# Editing a minibinder against a Serratia prophage tail fiber domain

The target is the prophage tail fiber N-terminal domain-containing protein from Serratia marcescens.

Target sequence: MTLISGVLKGPYGDSRSGVTITMRSMKTSSTVLNLAKSQSVTDDAGRYSLNIEPGAYEVIVSVYGAQPERVGTIEVYTDSLPGTLNDFLRRPG

Starting binder: NPPGSMSRKEVVAELRRMLDERGIPYDPDSPAFAPIVIKFYLLYGDDVSDADVVEAVRELAALQ

In silico complex, binder last:
Amino acid sequence: MTLISGVLKGPYGDSRSGVTITMRSMKTSSTVLNLAKSQSVTDDAGRYSLNIEPGAYEVIVSVYGAQPERVGTIEVYTDSLPGTLNDFLRRPG
Amino acid sequence: NPPGSMSRKEVVAELRRMLDERGIPYDPDSPAFAPIVIKFYLLYGDDVSDADVVEAVRELAALQ
């Protein structure tokens, strides 16, 4: 598993609590895809933390009162180092 | 020199495009606005300063 952690910032540069980050596996069939997801809800300091198995994932952000927002996709490898979600979204190189 | 360093004009333009794509008004206090800014930071955070994002939000809010 690879640790993906960091802090989410809002419109005023503020930390945002209560934000749900969803990671949906892309390597499974559509039926299995809904069973292979991980979530983290940001804490009072806007921190998130996810332990992710190797694979390709769709990244989705949601807050109460708004529709979920697709951010992008990431790939996690067996030898991936811990990092922020931005590190993985930026891609390995 | 990392490519993709964003000027303030580019930050405003990209945030505006992201909001317009979803039909989200330029109201930073609305519930739909924050996820777009969060997404922006997740995608471009290494290429921008926090101050430029905050000012871009203020510029967009002034248009409504």

Nothing here is measured: every structure and every effect on binding is a computed prediction.

## The binder's second helix and nearby Arg22

Each variant is compared with the baseline, the best design so far, which is initially the starting binder. Its Leu42 nestles against the target's Leu8, Val71 and Leu85, and makes a backbone hydrogen bond with Asn86. Is binding gained or reduced with Leu42 to Tyr?

Result: Sharply reduced, the model predicts. The tyrosine trades those partners for the target's Leu89, and the binder shifts. The ring is probably too bulky for this hydrophobic pocket.

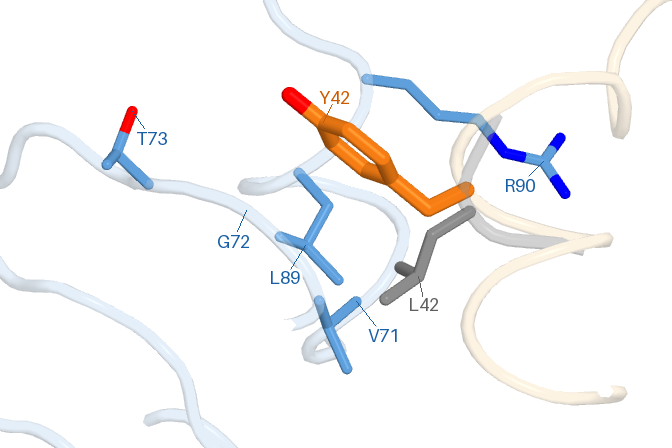
Leu42 to Tyr near the target's Val71 and Leu89, with the old binder overlaid on the new pose, the old side chain gray, the new one orange and target residues blue. Throughout, dashed lines are the polar contacts of just the one model drawn; the text counts only contacts that most of the models share.

The binder's Ala34 touches the target's Pro11. What's the binding outcome of Ala34 to Phe?

Result: No meaningful shift is predicted. The ring keeps Pro11 and reaches the target's Arg16, so there seems to be room here but little to gain.

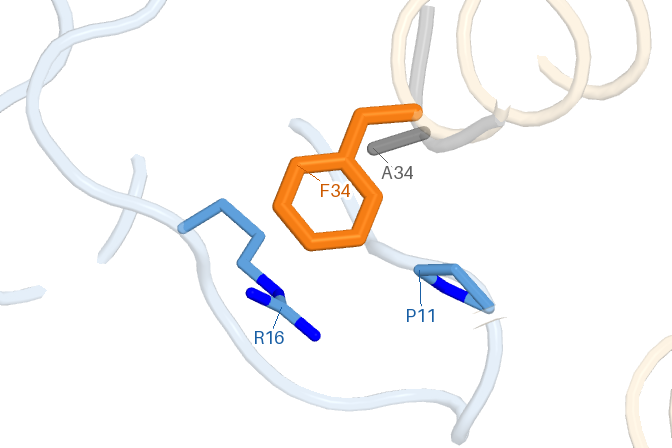
Ala34 to Phe beside the target's Pro11 and Arg16.

Arg22, on the binder's first helix, forms a salt bridge with the target's Glu69. Does Arg22 to Tyr compromise recognition of the target?

Result: Yes, predicted recognition is compromised. Tyrosine touches Glu69 and hydrogen-bonds to it, but a neutral group is probably a poor substitute for the opposite charge.

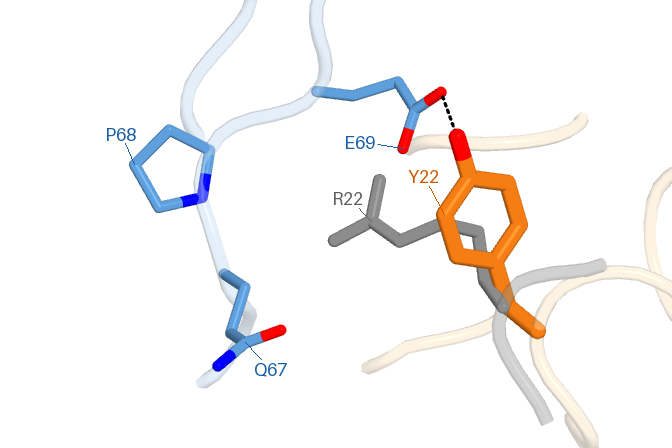
Arg22 to Tyr near the target's Gln67, Pro68 and Glu69.

The binder's Ile38 rests against the target's Leu8, Val19 and Val61. What does Ile38 to Gln do to the binder's affinity for the target?

Result: Lowers it greatly, by prediction. The variant cannot be placed reliably, so its contacts are uncertain. Burying a polar amide in this greasy patch would likely be costly.

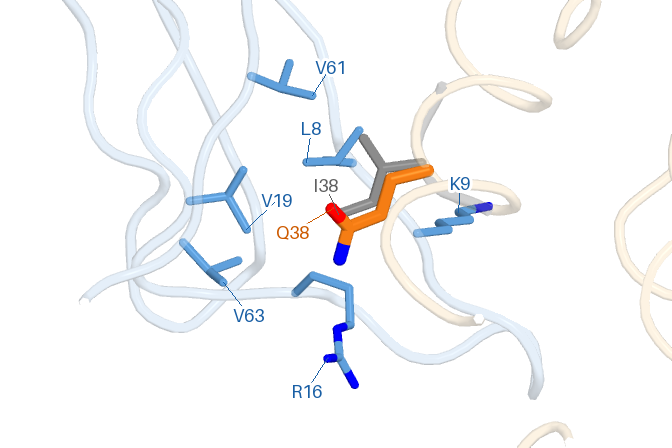
Ile38 to Gln among the target's Leu8, Val19 and Val61.

The binder's Arg22 pairs with the target's Glu69, while Pro31 touches the target's Gly65 and Ala34 its Pro11. Is binding gained or reduced with Arg22 to Gln, Pro31 to Leu and Ala34 to Phe together?

Result: Reduced, in the model. Gln22 offers Glu69 only a hydrogen bond, Leu31 keeps Gly65, and Phe34 adds the target's Gly10, Arg16, Val19 and Val63. The lost salt bridge is a plausible cause, as with Tyr22, but this variant does not isolate it.

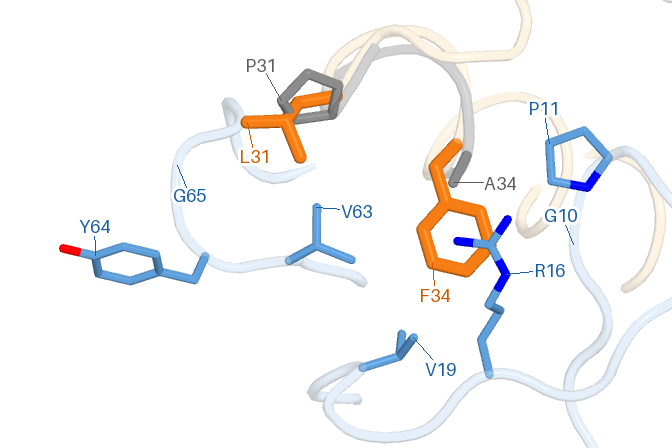
Ala34 to Phe and Pro31 to Leu near the target's Pro11, Arg16, Val63 and Gly65.

## The target's Lys9 loop

The binder's Tyr41 lies against the target's Lys9. What's the binding outcome of Tyr41 to Arg?

Result: A predicted improvement, and Arg41 joins the baseline. It still touches Lys9 and now hydrogen-bonds to the backbone of the target's Lys9 and Gly10. Arginine's long reach and hydrogen-bond donors suit backbone carbonyls. This apparently outweighs losing the binder's Asp50 salt bridge to Lys9 and its Asp29 hydrogen bond to the target's Tyr12.

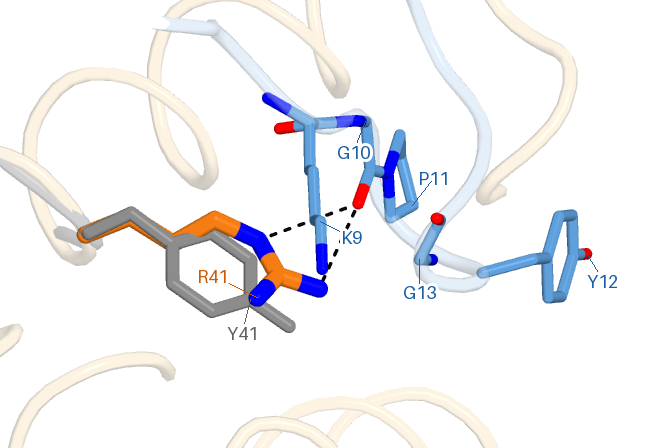
Tyr41 to Arg along the target's loop from Lys9 to Gly13.

## Around the target's Val71

The binder's Leu43 leans on the target's Val71. Does Leu43 to His compromise recognition of the target?

Result: No, predicted recognition is unaffected, and the baseline keeps leucine. Histidine maintains the contact and hydrogen-bonds to Val71's backbone, perhaps just offsetting its lower hydrophobicity.

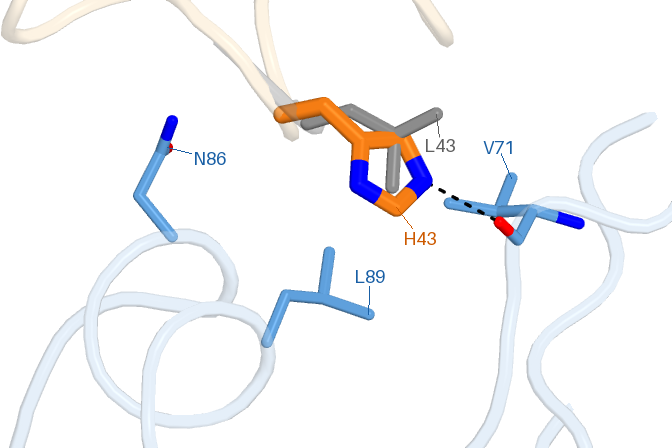
Leu43 to His near the target's Val71, Asn86 and Leu89.

The binder's Lys39 runs along the target's Glu69, Arg70 and Val71, making a salt bridge with Glu69 and a hydrogen bond to Arg70's backbone. What does Lys39 to Arg do to the binder's affinity for the target?

Result: Lowers it, according to the model. The salt bridge survives, but the Arg70 contact and hydrogen bond do not. Lysine's compact tip seems better able to serve both partners.

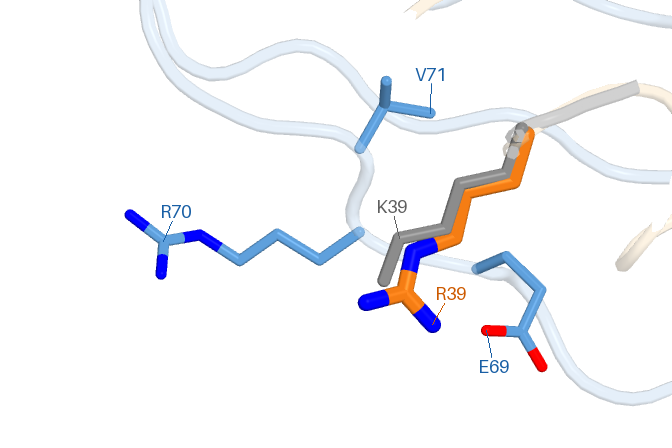
Lys39 to Arg beside the target's Glu69, Arg70 and Val71.

The binder's Leu42 sits among the target's Leu8, Val71 and Leu85. Is binding gained or reduced with Leu42 to Phe?

Result: Predicted binding is heavily reduced. The ring keeps those partners and adds the target's Tyr48, Val61 and Leu89, while the binder's Leu43 loses Val71. Crowding may be the cause: touching more residues need not mean fitting better.

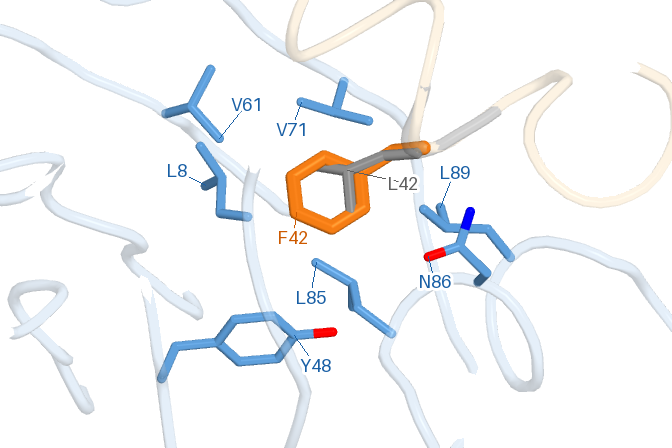
Leu42 to Phe among the target's Leu8, Tyr48, Val61, Val71, Leu85 and Leu89.

Asparagine is near leucine in size, but polar. In that same pocket, what's the binding outcome of Leu42 to Asn?

Result: A large predicted reduction. The binder shifts, and Asn42 leaves the target's Leu8 and Leu85, instead touching Leu89 and hydrogen-bonding to Val71's backbone and, through a backbone bond, to Arg90. Taken with the aromatic variants, this suggests the pocket needs both leucine's shape and its hydrophobicity.

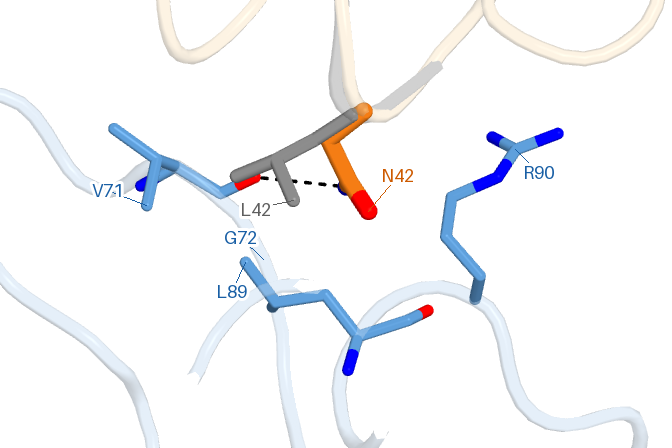
Leu42 to Asn near the target's Val71, Leu89 and Arg90, with the old binder overlaid on the new pose.

The binder's Lys39 engages the target's Glu69 and Arg70 through its charged tip. Does Lys39 to Leu compromise recognition of the target?

Result: Yes, severely, in the prediction. Leucine touches the target's Glu69 and Val71 but makes neither the salt bridge nor the hydrogen bond. Losing both probably explains why it fares worse than arginine, which keeps the bridge.

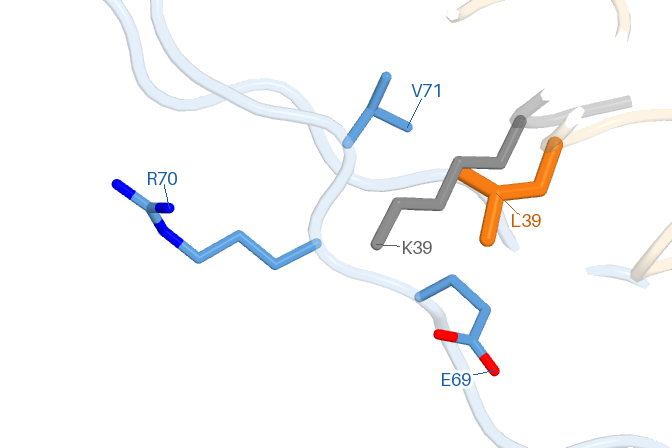
Lys39 to Leu beside the target's Glu69, Arg70 and Val71.

The binder's Leu43 has the target's Val71 as its partner. What does Leu43 to Ala do to the binder's affinity for the target?

Result: Lowers the computed affinity. Alanine makes no lasting contact with the target. Since histidine is tolerated, what matters here is probably enough length to reach Val71.

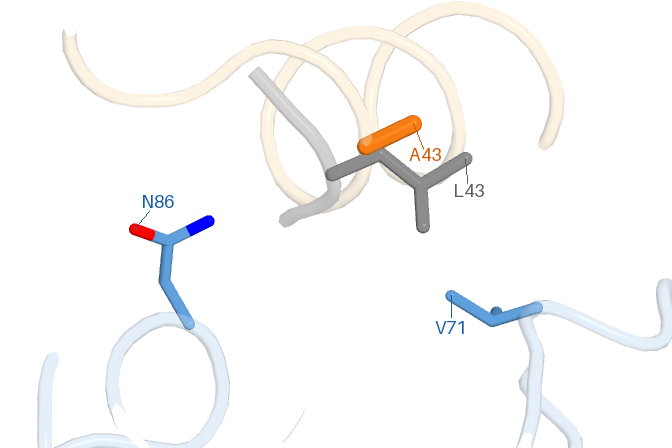
Leu43 to Ala near the target's Val71 and Asn86.

The binder's Ala32 grazes the target's Ala66, Lys39 bonds with the target's Glu69 and Arg70, and Leu42 occupies the Leu8 pocket. Is binding gained or reduced with Ala32 to Gly, Lys39 to Arg and Leu42 to Tyr?

Result: Greatly reduced, as modelled. Gly32 still only brushes Ala66, Arg39 loses Arg70, and Tyr42 loses Leu8 while reaching the target's Leu89. Both Arg39 and Tyr42 carry predicted losses on their own and likely contribute; the glycine's share is unknown.

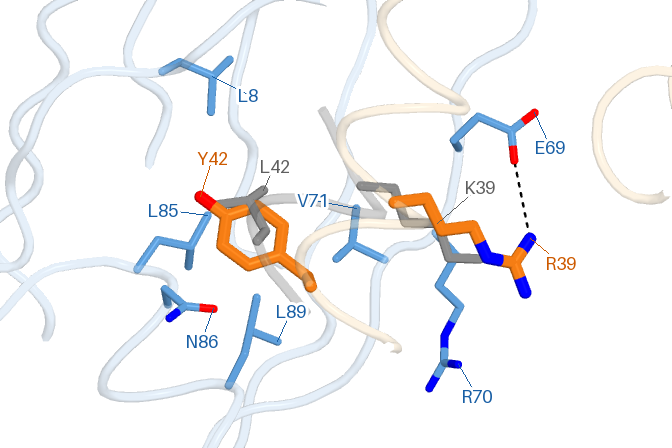
Leu42 to Tyr and Lys39 to Arg near the target's Leu8, Glu69, Val71 and Leu85.

## Around the target's Pro11 and Tyr12

In the baseline, the binder's loop residue Asp29 only skims the target's Tyr12. What's the binding outcome of Asp29 to Val?

Result: No meaningful shift is expected, and the baseline stands. Valine has no consistent target contact, but there was apparently little to lose.

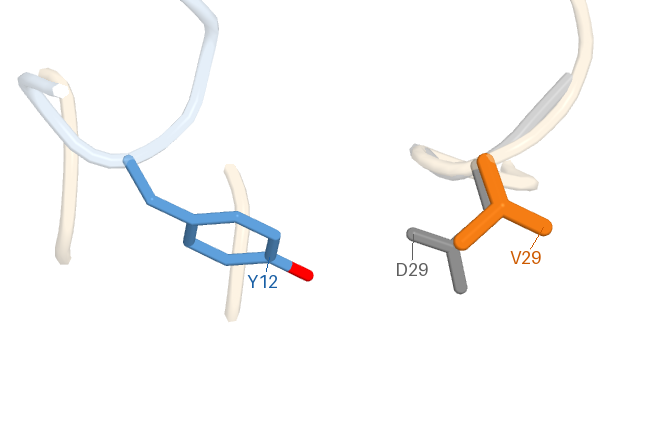
Asp29 to Val near the target's Tyr12.

The binder's Arg41 bonds to the backbone of the target's Lys9 and Gly10. On the binder's third helix, Asp50 lightly touches the target's Lys9 and Gly13, and Val54 meets its Tyr12. Does combining Arg41 to Ala, Asp50 to Gln and Val54 to Ala compromise recognition of the target?

Result: Yes, predicted recognition falls steeply. Ala54 keeps Tyr12, but Ala41 and Gln50 merely brush the loop. Losing arginine's hydrogen bonds is a likely factor, though the edits cannot be separated.

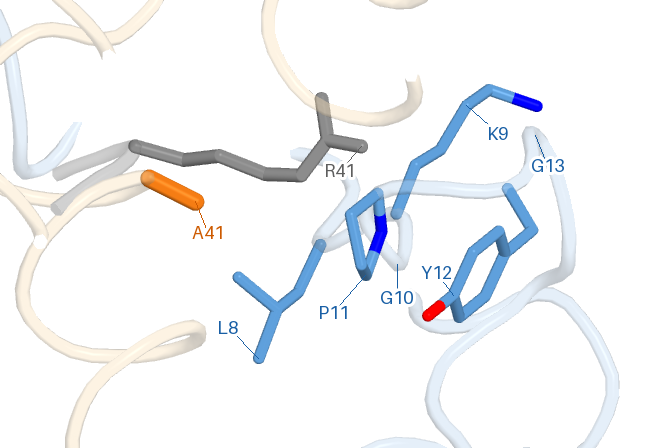
Arg41 to Ala beside the target's loop from Leu8 to Gly13.

The binder's Pro3 and Phe40 make no regular target contact, while Val57 touches the target's Pro11. What do Pro3 to Gly, Phe40 to Leu and Val57 to Ala do to the binder's affinity for the target?

Result: They raise the predicted affinity, and all three enter the baseline. Gly3 and Leu40 stay clear of the target, and Ala57 just grazes Pro11. The binder's Pro28 gains Pro11 and Asp29 regains its hydrogen bond to the target's Tyr12, while Asp46 loses its salt bridge to the target's Arg90. The contacts do not clearly explain the gain, and no single edit can be credited.

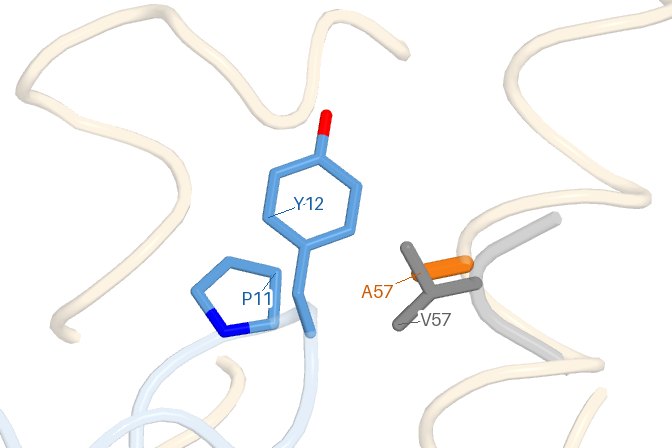
Val57 to Ala near the target's Pro11 and Tyr12.

## The target's face around Val61

The binder's Ile38 meets the target's Leu8, Val19 and Val61, while Phe33 rests on the target's Pro11 and Val53 skims it. Is binding gained or reduced with Phe33 to Tyr, Ile38 to Val and Val53 to Leu?

Result: Strongly reduced, the model predicts. Tyr33 and Val38 keep the same partners, and Leu53 loses its faint contact. Valine may underfill the hydrophobic patch, but these small contact changes do not settle the cause.

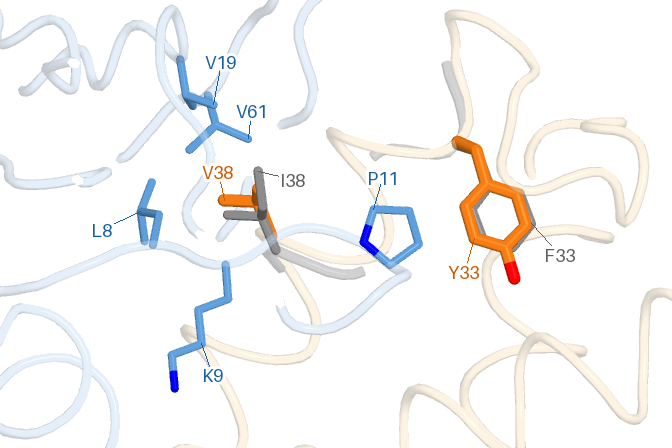
Ile38 to Val and Phe33 to Tyr near the target's Leu8, Pro11, Val19 and Val61.

The binder's Pro35 touches the target's Val63. What's the binding outcome of Pro35 to Leu?

Result: An improvement in predicted binding, and Leu35 is carried forward. It keeps Val63 and adds the target's Val61, Ser62, Pro68 and Glu69. The longer hydrophobic side chain probably fills space that proline leaves open, and removing proline may also favor the helix.

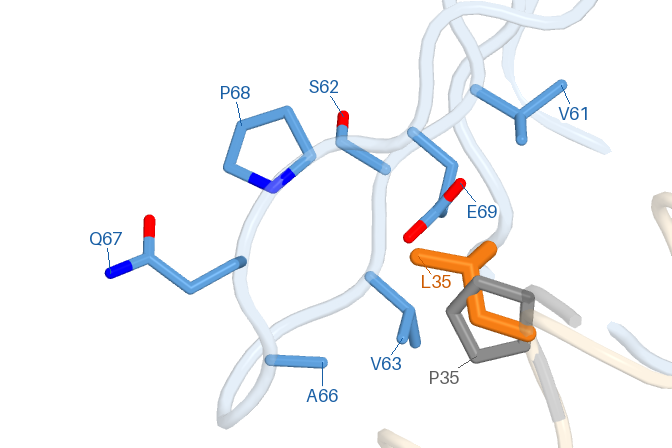
Pro35 to Leu among the target's Val61, Ser62, Val63, Pro68 and Glu69.

## What the target wants

The best design carries Pro3 to Gly, Pro35 to Leu, Phe40 to Leu, Tyr41 to Arg and Val57 to Ala. It is predicted to bind far better than the starting binder, with a confidently modelled interface.

Final binder: NPGGSMSRKEVVAELRRMLDERGIPYDPDSPAFALIVIKLRLLYGDDVSDADVVEAARELAALQ

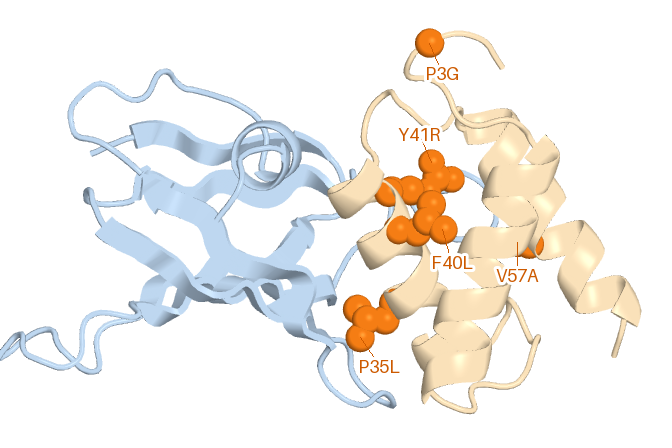
The whole final complex, with the target pale blue, the binder pale orange and side chains that differ from the start as orange spheres.

The predictions favor an interface carried by the binder's second helix, with well-fitted aliphatic side chains at its center. These are Leu35 by the target's Val61 and Val63, Ile38 against its Leu8 and Val19, and Leu42 among its Leu8, Val71 and Leu85. Binder position 43 needs enough reach to meet that valine.

Around this core, they favor positive side chains on the binder: Arg22 and Lys39 for the target's Glu69, with the lysine also bonding to Arg70's backbone, and Arg41 for the backbone of the target's Lys9 and Gly10. Binder positions 29 and 34 tolerate the single edits tried.

The predictions argue against aromatic rings at binder position 42, polar amides at 38 or 42, neutral residues at 22 or 39, arginine at 39 and alanine at 43.